Client: What is the target?

Consultant: It is an ABM domain-containing protein from Deinococcus, possibly just one domain of it. The site combines a helical surface with a neighbouring strand and loop.

Client: The target sequence is MMLSGEWVHYTEQRGDLPRLWALAQTWAKLPGFAGAEVLYSPGQATKAGELYLLVSRWQGEVPQLELPAGAKGWSFAVLPPEARPR

My starting nanobody is QVQLVESGGGLVQAGDSLRLSCAASGRTFSYGNMGWFRQALGKEREFVAVILLSSDFTYYTDSVKGRFTISRDNAKNTVYLQMNSLKPEDTAVYYCARALRAWIGPDNSESRFDYWGQGTQVTVSS

The predicted pose of the binder on its target:
Amino acid sequence: MMLSGEWVHYTEQRGDLPRLWALAQTWAKLPGFAGAEVLYSPGQATKAGELYLLVSRWQGEVPQLELPAGAKGWSFAVLPPEARPR
Amino acid sequence: QVQLVESGGGLVQAGDSLRLSCAASGRTFSYGNMGWFRQALGKEREFVAVILLSSDFTYYTDSVKGRFTISRDNAKNTVYLQMNSLKPEDTAVYYCARALRAWIGPDNSESRFDYWGQGTQVTVSS
Repeated sequence: MMLSGEWVHYTEQRGDLPRLWALAQTWAKLPGFAGAEVLYSPGQATKAGELYLLVSRWQGEVPQLELPAGAKGWSFAVLPPEARPR
Repeated sequence: QVQLVESGGGLVQAGDSLRLSCAASGRTFSYGNMGWFRQALGKEREFVAVILLSSDFTYYTDSVKGRFTISRDNAKNTVYLQMNSLKPEDTAVYYCARALRAWIGPDNSESRFDYWGQGTQVTVSS
């Protein structure tokens, strides 16, 4: 069961940091986009590169996103204020 | 230690242009965000423009879109704010800011920026 409101999409990709920023720039034109950052996992680098996580925030449900080959994605709803613990 | 020095402010008339510069000391850097804020007398400091250093993505507050352009010169470790079609309401002290973290989006609050310059005054007479 998904609550309306804010959503977060996580896109995991190894290497090609420029591609991840370019992806975020294309999403910045979509309705509801509220920002993005890139994280990495220290100590998990391989010859294919660092393990990156593009974290994007959205007002409303995340639209259908096309992910490039090798990337994985997940969406989570942020708990609304009325459902949060005090 | 990062130091930011703004320059290019001054007194101009409505409709004029100015270009602000922000020189950053230390090693050339290519990660994070740099931006401009401004503070008019008696008002809170407000966001103006930001550039993502790694990809040149830019974002502007609505009141300056189409008039102001943020840009950078990696070779000079410098960020610019080209201000065209200036209006009296653009009168403010303009501050350069740098963030060590990088992001894209409309949330550009002061708390996201780690280093600040001393400011340069821009005054636009009617």

How should I read the results?

Consultant: All structures and effects here are computed predictions about the interface, not measurements. Numbering runs sequentially along each chain, without an antibody scheme. Each variant is built on, and compared with, the best design so far, the incumbent.

Initially, the binder's Leu52 and Ala102 lie against target Trp21, and its Phe57 against target Gln25. Binder Ile104 touches both target residues and makes a backbone hydrogen bond to Ala36. Binder Arg101 and Arg112 form salt bridges with target Glu37.

Client: Can I order P106L without worrying about losing binding?

Consultant: Yes, predicted binding holds about steady. In CDR3, Pro106 rests on target Ala34, which leucine only grazes. Binder Trp103 gains contact with target Glu37, perhaps compensating. The starting design remains the incumbent.

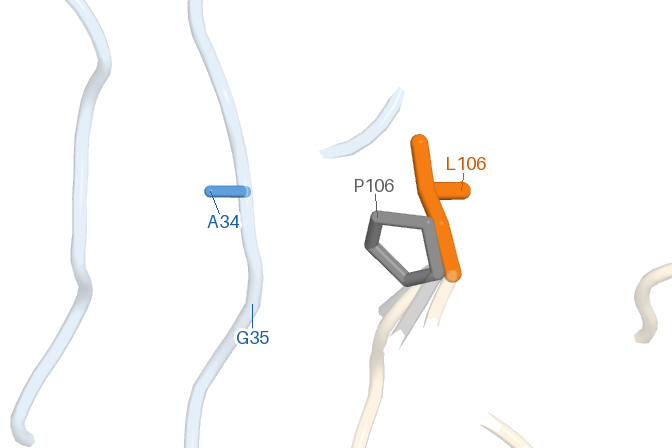
P106L beside target Ala34 and Gly35, with the old side chain gray, the new one orange and target residues blue. The close-ups each come from a single predicted structure, whose polar contacts are dashed; the discussion ignores those that don't recur across predictions.

Client: Estimate whether L52S+S54N improves, impairs, or maintains binding.

Consultant: It likely impairs it severely. In CDR2, Leu52 packs against target Trp21 and Ser54 skims it, but the variant has no reliable pose. Losing leucine's nonpolar surface may matter, though the substitutions cannot be separated.

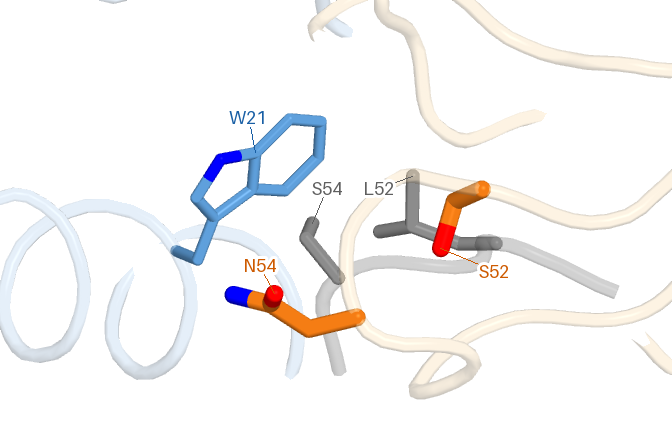
L52S+S54N near target Trp21.

Client: Would R101W hurt the binder's grip?

Consultant: Yes, it is predicted to weaken it greatly. Arg101 in CDR3 pairs with target Glu37, and no dependable complex emerges with tryptophan. A bulky neutral ring cannot replace that salt bridge, which probably explains the loss.

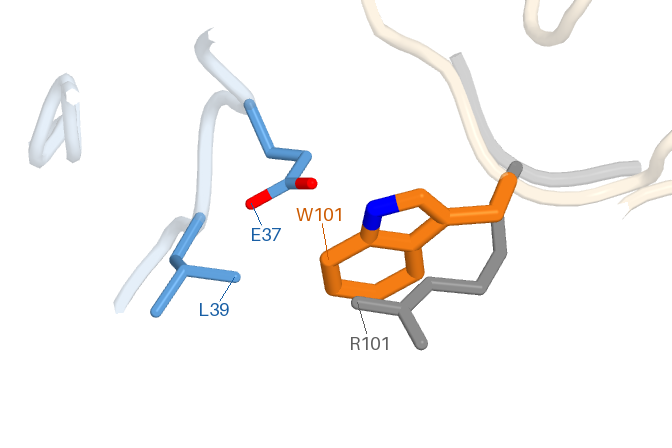
R101W near target Glu37 and Leu39.

Client: Say whether Y31F+P106Y hurts or helps binding.

Consultant: It hurts, in the prediction. Tyr31 in CDR1 brushes target Trp21 and Val38, while Pro106 sits on target Ala34. With one hydroxyl removed and the rigid proline replaced, placement becomes uncertain. Either change could be responsible.

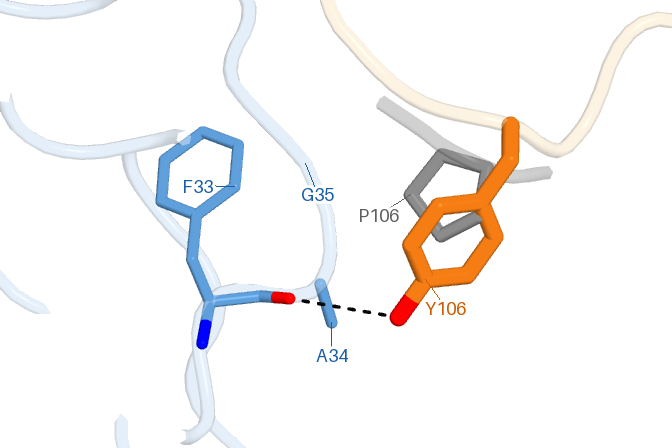
P106Y near target Phe33, Ala34 and Gly35.

Client: Any binding benefit from S55L?

Consultant: None, it is a predicted liability. Ser55 in CDR2 lightly touches target Gln25, and the leucine variant finds no convincing pose. A small polar residue may fit better beside that amide.

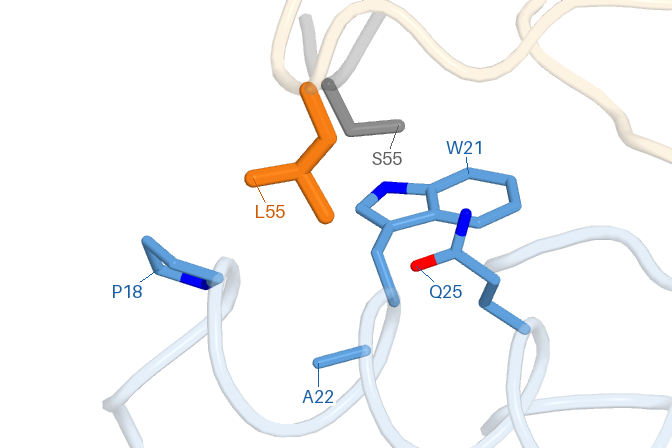
S55L near target Pro18, Trp21, Ala22 and Gln25.

Client: Can I order F57Q+D107Y without losing binding?

Consultant: No, binding likely drops sharply. Phe57 in CDR2 lies against target Gln25, whereas Asp107 in CDR3 has no lasting contact. The variant cannot be placed reliably. I suspect the missing ring, but this pair does not isolate it.

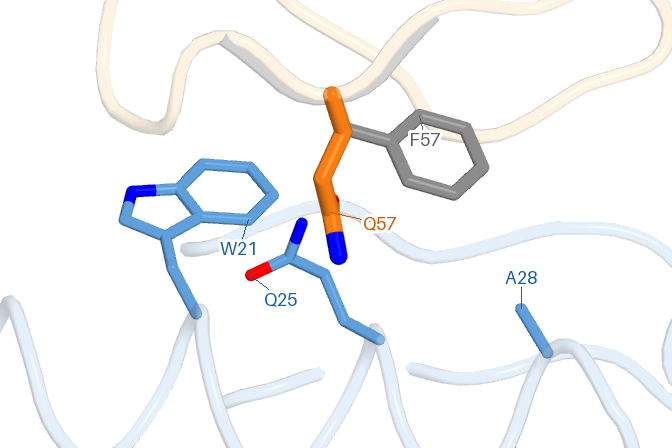
F57Q laid onto the earlier design's pose, near target Trp21, Gln25 and Ala28.

Client: Estimate what S54F does to binding.

Consultant: It likely improves it. Serine hardly reaches target Trp21, while phenylalanine packs against Leu17, Pro18 and Trp21. The ring appears to cover a hydrophobic patch that serine leaves open. This variant becomes the incumbent.

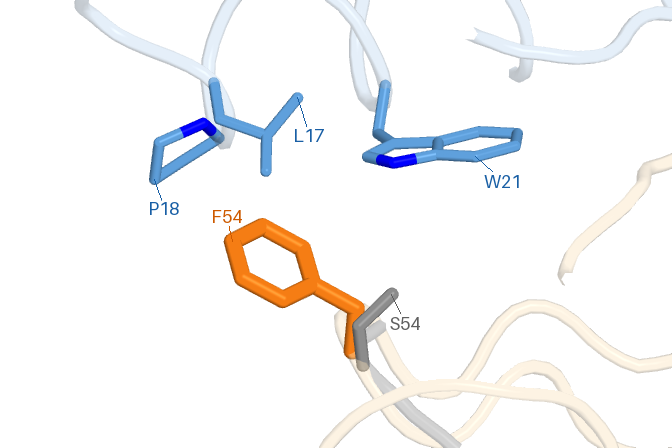
S54F beside target Leu17, Pro18 and Trp21.

Client: Would F54W hurt the grip?

Consultant: Yes, the modelled grip weakens. Tryptophan keeps target Leu17 and Trp21 but loses Pro18, and binder Phe57 loses a contact the incumbent makes with target Ala28. The larger ring may shift how CDR2 sits.

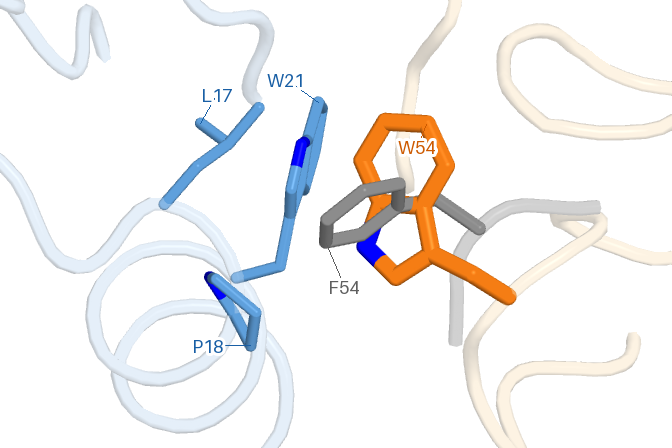
F54W beside target Leu17, Pro18 and Trp21.

Client: Does P106I hurt or help?

Consultant: It is predicted to hurt. Isoleucine makes only glancing contact with target Ala34, where proline sits snugly. Leucine loosens that contact too without a penalty, so contact alone is no explanation. Branching near the backbone might suit this loop poorly.

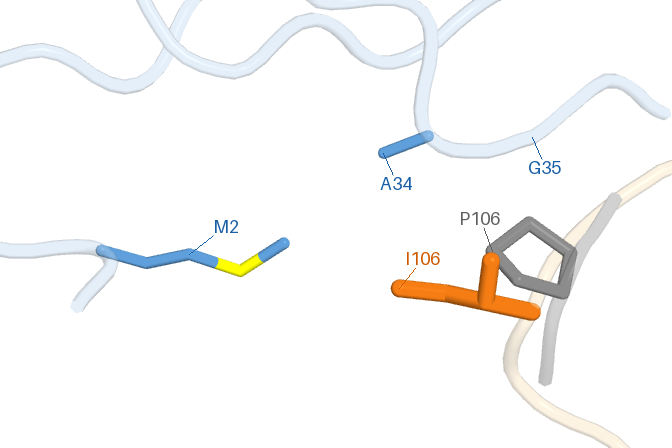
P106I near target Met2, Ala34 and Gly35.

Client: Any benefit from F54L?

Consultant: None, expected binding falls. Leucine still meets target Leu17 and Trp21 but, like tryptophan, misses Pro18. Phenylalanine's shape seems to matter beyond its hydrophobicity, and Phe54 stays.

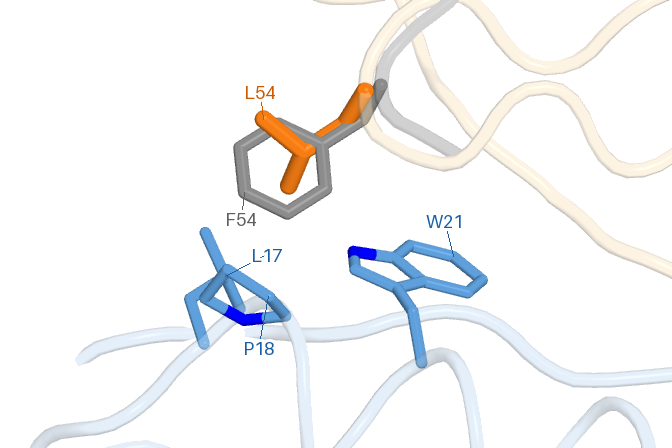
F54L beside target Leu17, Pro18 and Trp21.

Client: Can I safely order Y31F alone?

Consultant: No, binding likely drops steeply. Tyr31 only skirts target Leu17, Trp21 and Val38, yet with phenylalanine there is no trustworthy pose. The hydroxyl is the sole difference, suggesting a polar role that these light contacts do not reveal.

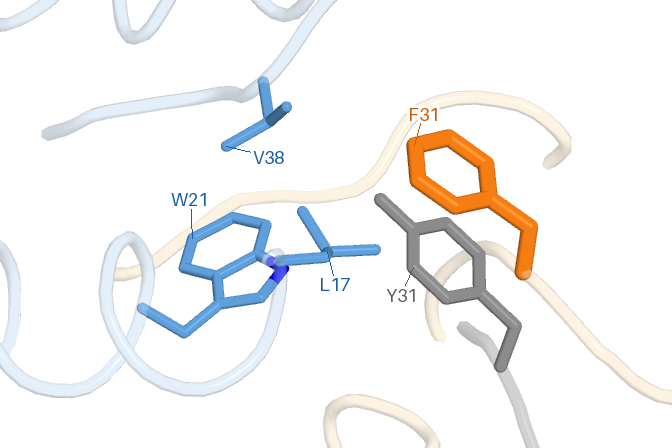
Y31F near target Leu17, Trp21 and Val38.

Client: Estimate the effect of L52W+F54M.

Consultant: It likely impairs binding badly. Both original residues press on target Trp21, with Phe54 also covering Leu17 and Pro18, and the variant's position is unresolved. Tryptophan could crowd the site, or flexible methionine could cover the patch poorly.

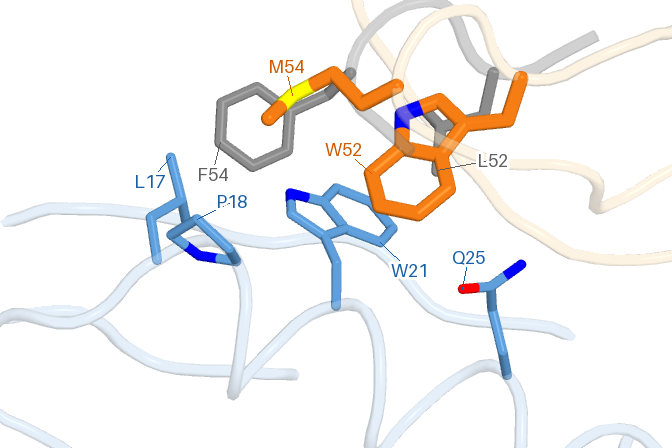
L52W+F54M near target Leu17, Pro18, Trp21 and Gln25.

Client: Would T28I+L52G hurt the grip?

Consultant: Yes, a large loss is predicted. Thr28 in CDR1 has no consistent contact, while Leu52 leans on target Trp21. No credible pose results. Glycine removes that side chain and may loosen CDR2, though T28I could contribute.

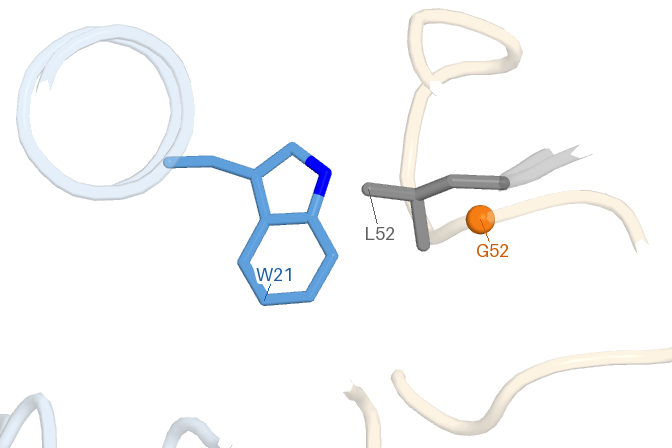
L52G near target Trp21.

Client: Say whether F57K hurts or helps.

Consultant: It hurts greatly, by prediction. Phe57 lies across target Gln25 and Ala28, and the lysine variant has no well-defined placement. A flexible, charged chain is probably a poor replacement for a flat ring on this uncharged stretch of helix.

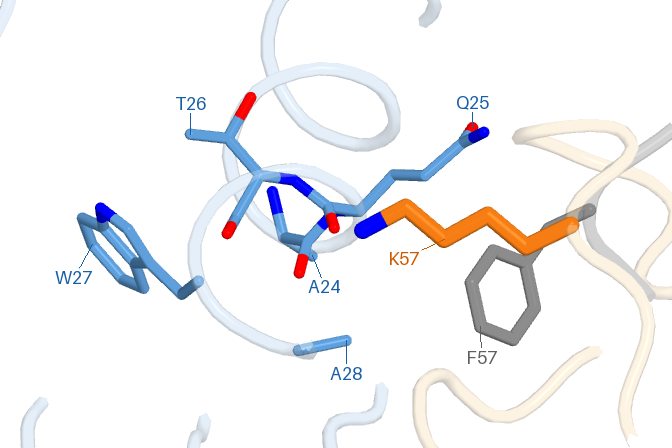
F57K laid onto the earlier design's pose, near target Ala24, Gln25, Thr26, Trp27 and Ala28.

Client: Any benefit from G105F?

Consultant: None, it is a computed liability. Gly105 in CDR3 just brushes target Phe33 and Gly35, whereas phenylalanine packs on both, plus Ala28 and Ala34. The added contact does not explain the decline. Perhaps the loop needs a backbone shape that glycine allows.

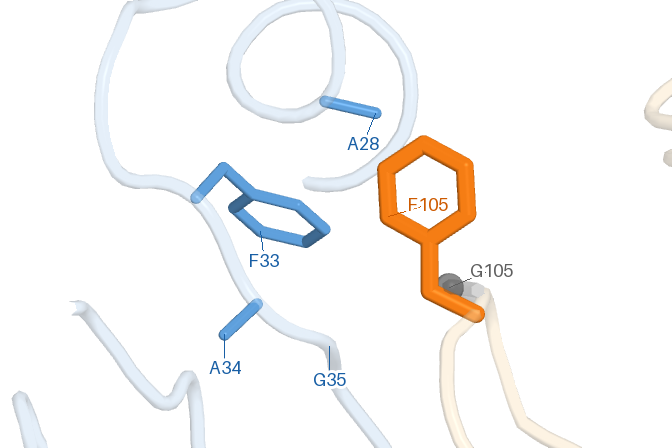
G105F beside target Ala28, Phe33, Ala34 and Gly35.

Client: Can I order F57V without losing binding?

Consultant: No, expect a large drop. Phenylalanine reaches target Gln25 and Ala28, while valine leaves the pose in doubt. Valine is nonpolar but short, so the ring's reach and flat face probably matter.

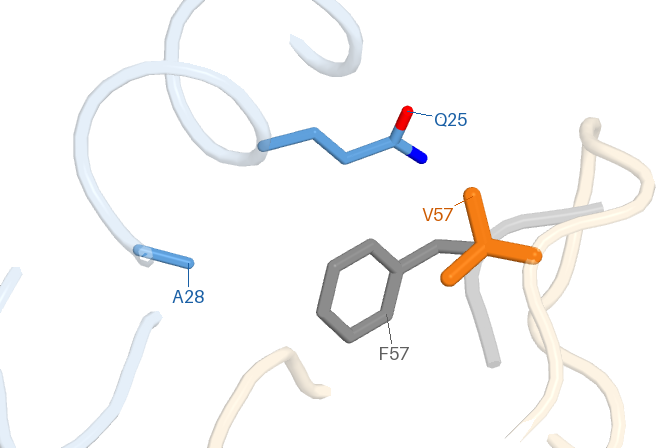
F57V near target Gln25 and Ala28.

Client: Estimate how L52N+L100E affects binding.

Consultant: It likely improves it. Asn52 touches target Trp21 more lightly than leucine does, and binder Ser55 now settles against that ring. Position 100 in CDR3 has no steady contact as leucine or glutamate. CDR2 may seat better, but neither substitution can take the credit alone. Both join the incumbent.

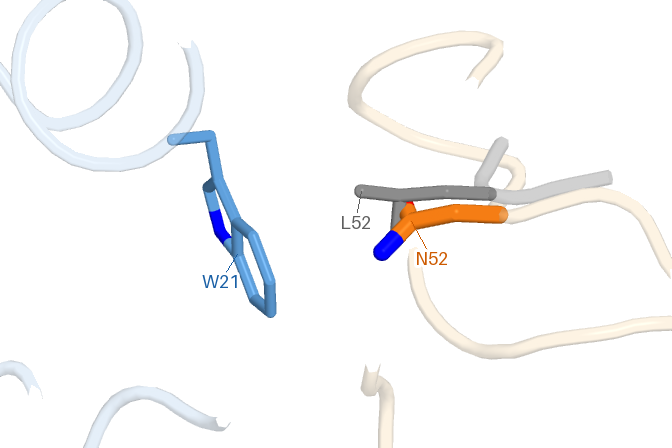
L52N beside target Trp21.

Client: Would F57Y hurt the grip?

Consultant: No, it is predicted to improve it. Tyrosine stays against target Gln25 while giving up Ala28, so the contacts do not account for the gain. It keeps the ring, and its hydroxyl may suit these partly polar surroundings. The incumbent now includes Tyr57.

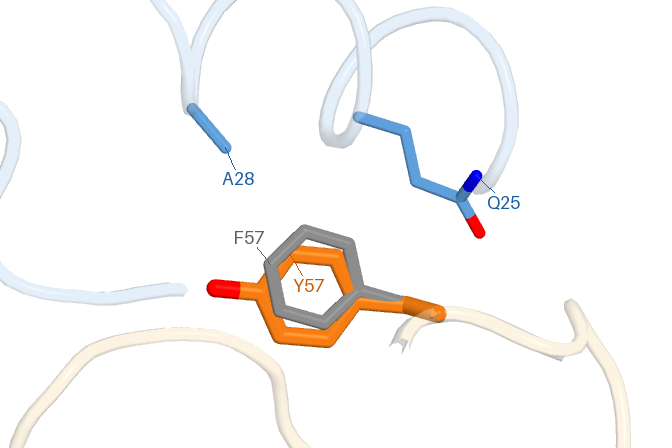
F57Y beside target Gln25 and Ala28.

Client: Does N52I hurt or help?

Consultant: It hurts predicted binding severely. Isoleucine packs on target Trp21 more than asparagine does, but binder Tyr31 loses its hydrogen bond to Trp21, and Phe54 leaves target Leu17 and Pro18. The branched side chain seems to gain its contact by displacing its neighbours. Asn52 stays.

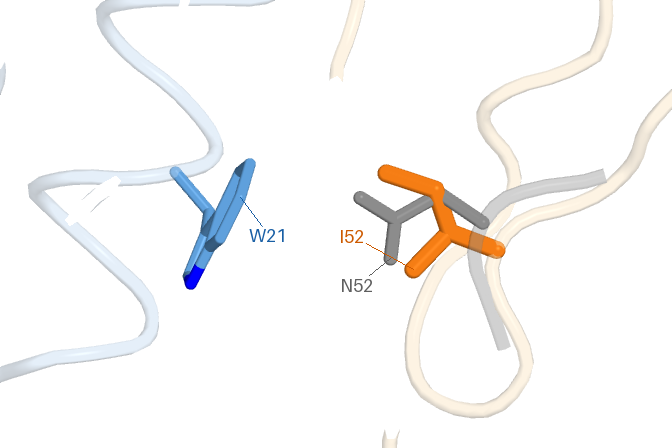
N52I beside target Trp21.

Client: Which design is best overall?

Consultant: The one carrying L52N+S54F+F57Y+L100E, which is predicted to bind far better than the start, with a confidently modelled interface.

Its sequence is QVQLVESGGGLVQAGDSLRLSCAASGRTFSYGNMGWFRQALGKEREFVAVINLFSDYTYYTDSVKGRFTISRDNAKNTVYLQMNSLKPEDTAVYYCARAERAWIGPDNSESRFDYWGQGTQVTVSS

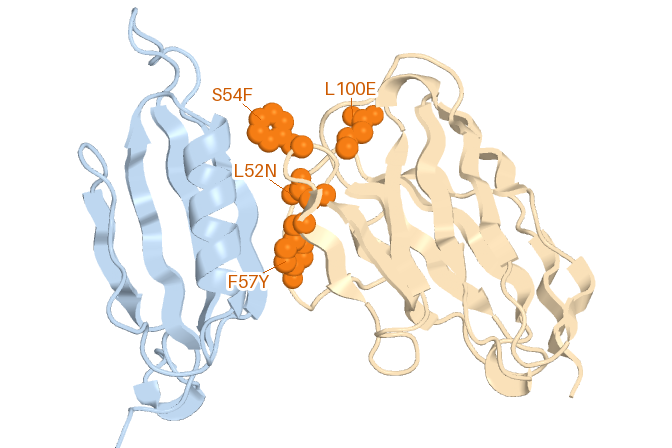
The whole final complex, with the target pale blue, the binder pale orange and side chains that differ from the start as orange spheres.

Client: What does this target want from a binder?

Consultant: The predictions favor surrounding target Trp21. Binder Phe54 covers it along with Leu17 and Pro18, and Tyr31 packs against it and supplies a hydrogen bond, presumably through its hydroxyl. Small Ser55 touches it while hydrogen bonding to target Gln25, which also favors an aromatic ring at binder position 57, preferably tyrosine. Asn52 suits this arrangement, though its gain comes paired with Glu100.

In CDR3, they favor Arg101 opposite target Glu37, glycine at 105 and proline at 106, where leucine is tolerated in the starting design. Ala102, Ile104 and Arg112 go unvaried but hold their contacts: the first two with target Trp21, Ile104 also with the strand backbone at Ala36, and Arg112 with Glu37.

They argue against losing the Tyr31 hydroxyl, the ring at 57 or the charge at 101, against tryptophan or leucine at 54, and against isoleucine at 52 or 106. Added bulk at 55 or 105 also fares poorly. Extra contact at one position is a poor bargain when it unsettles the residues around it.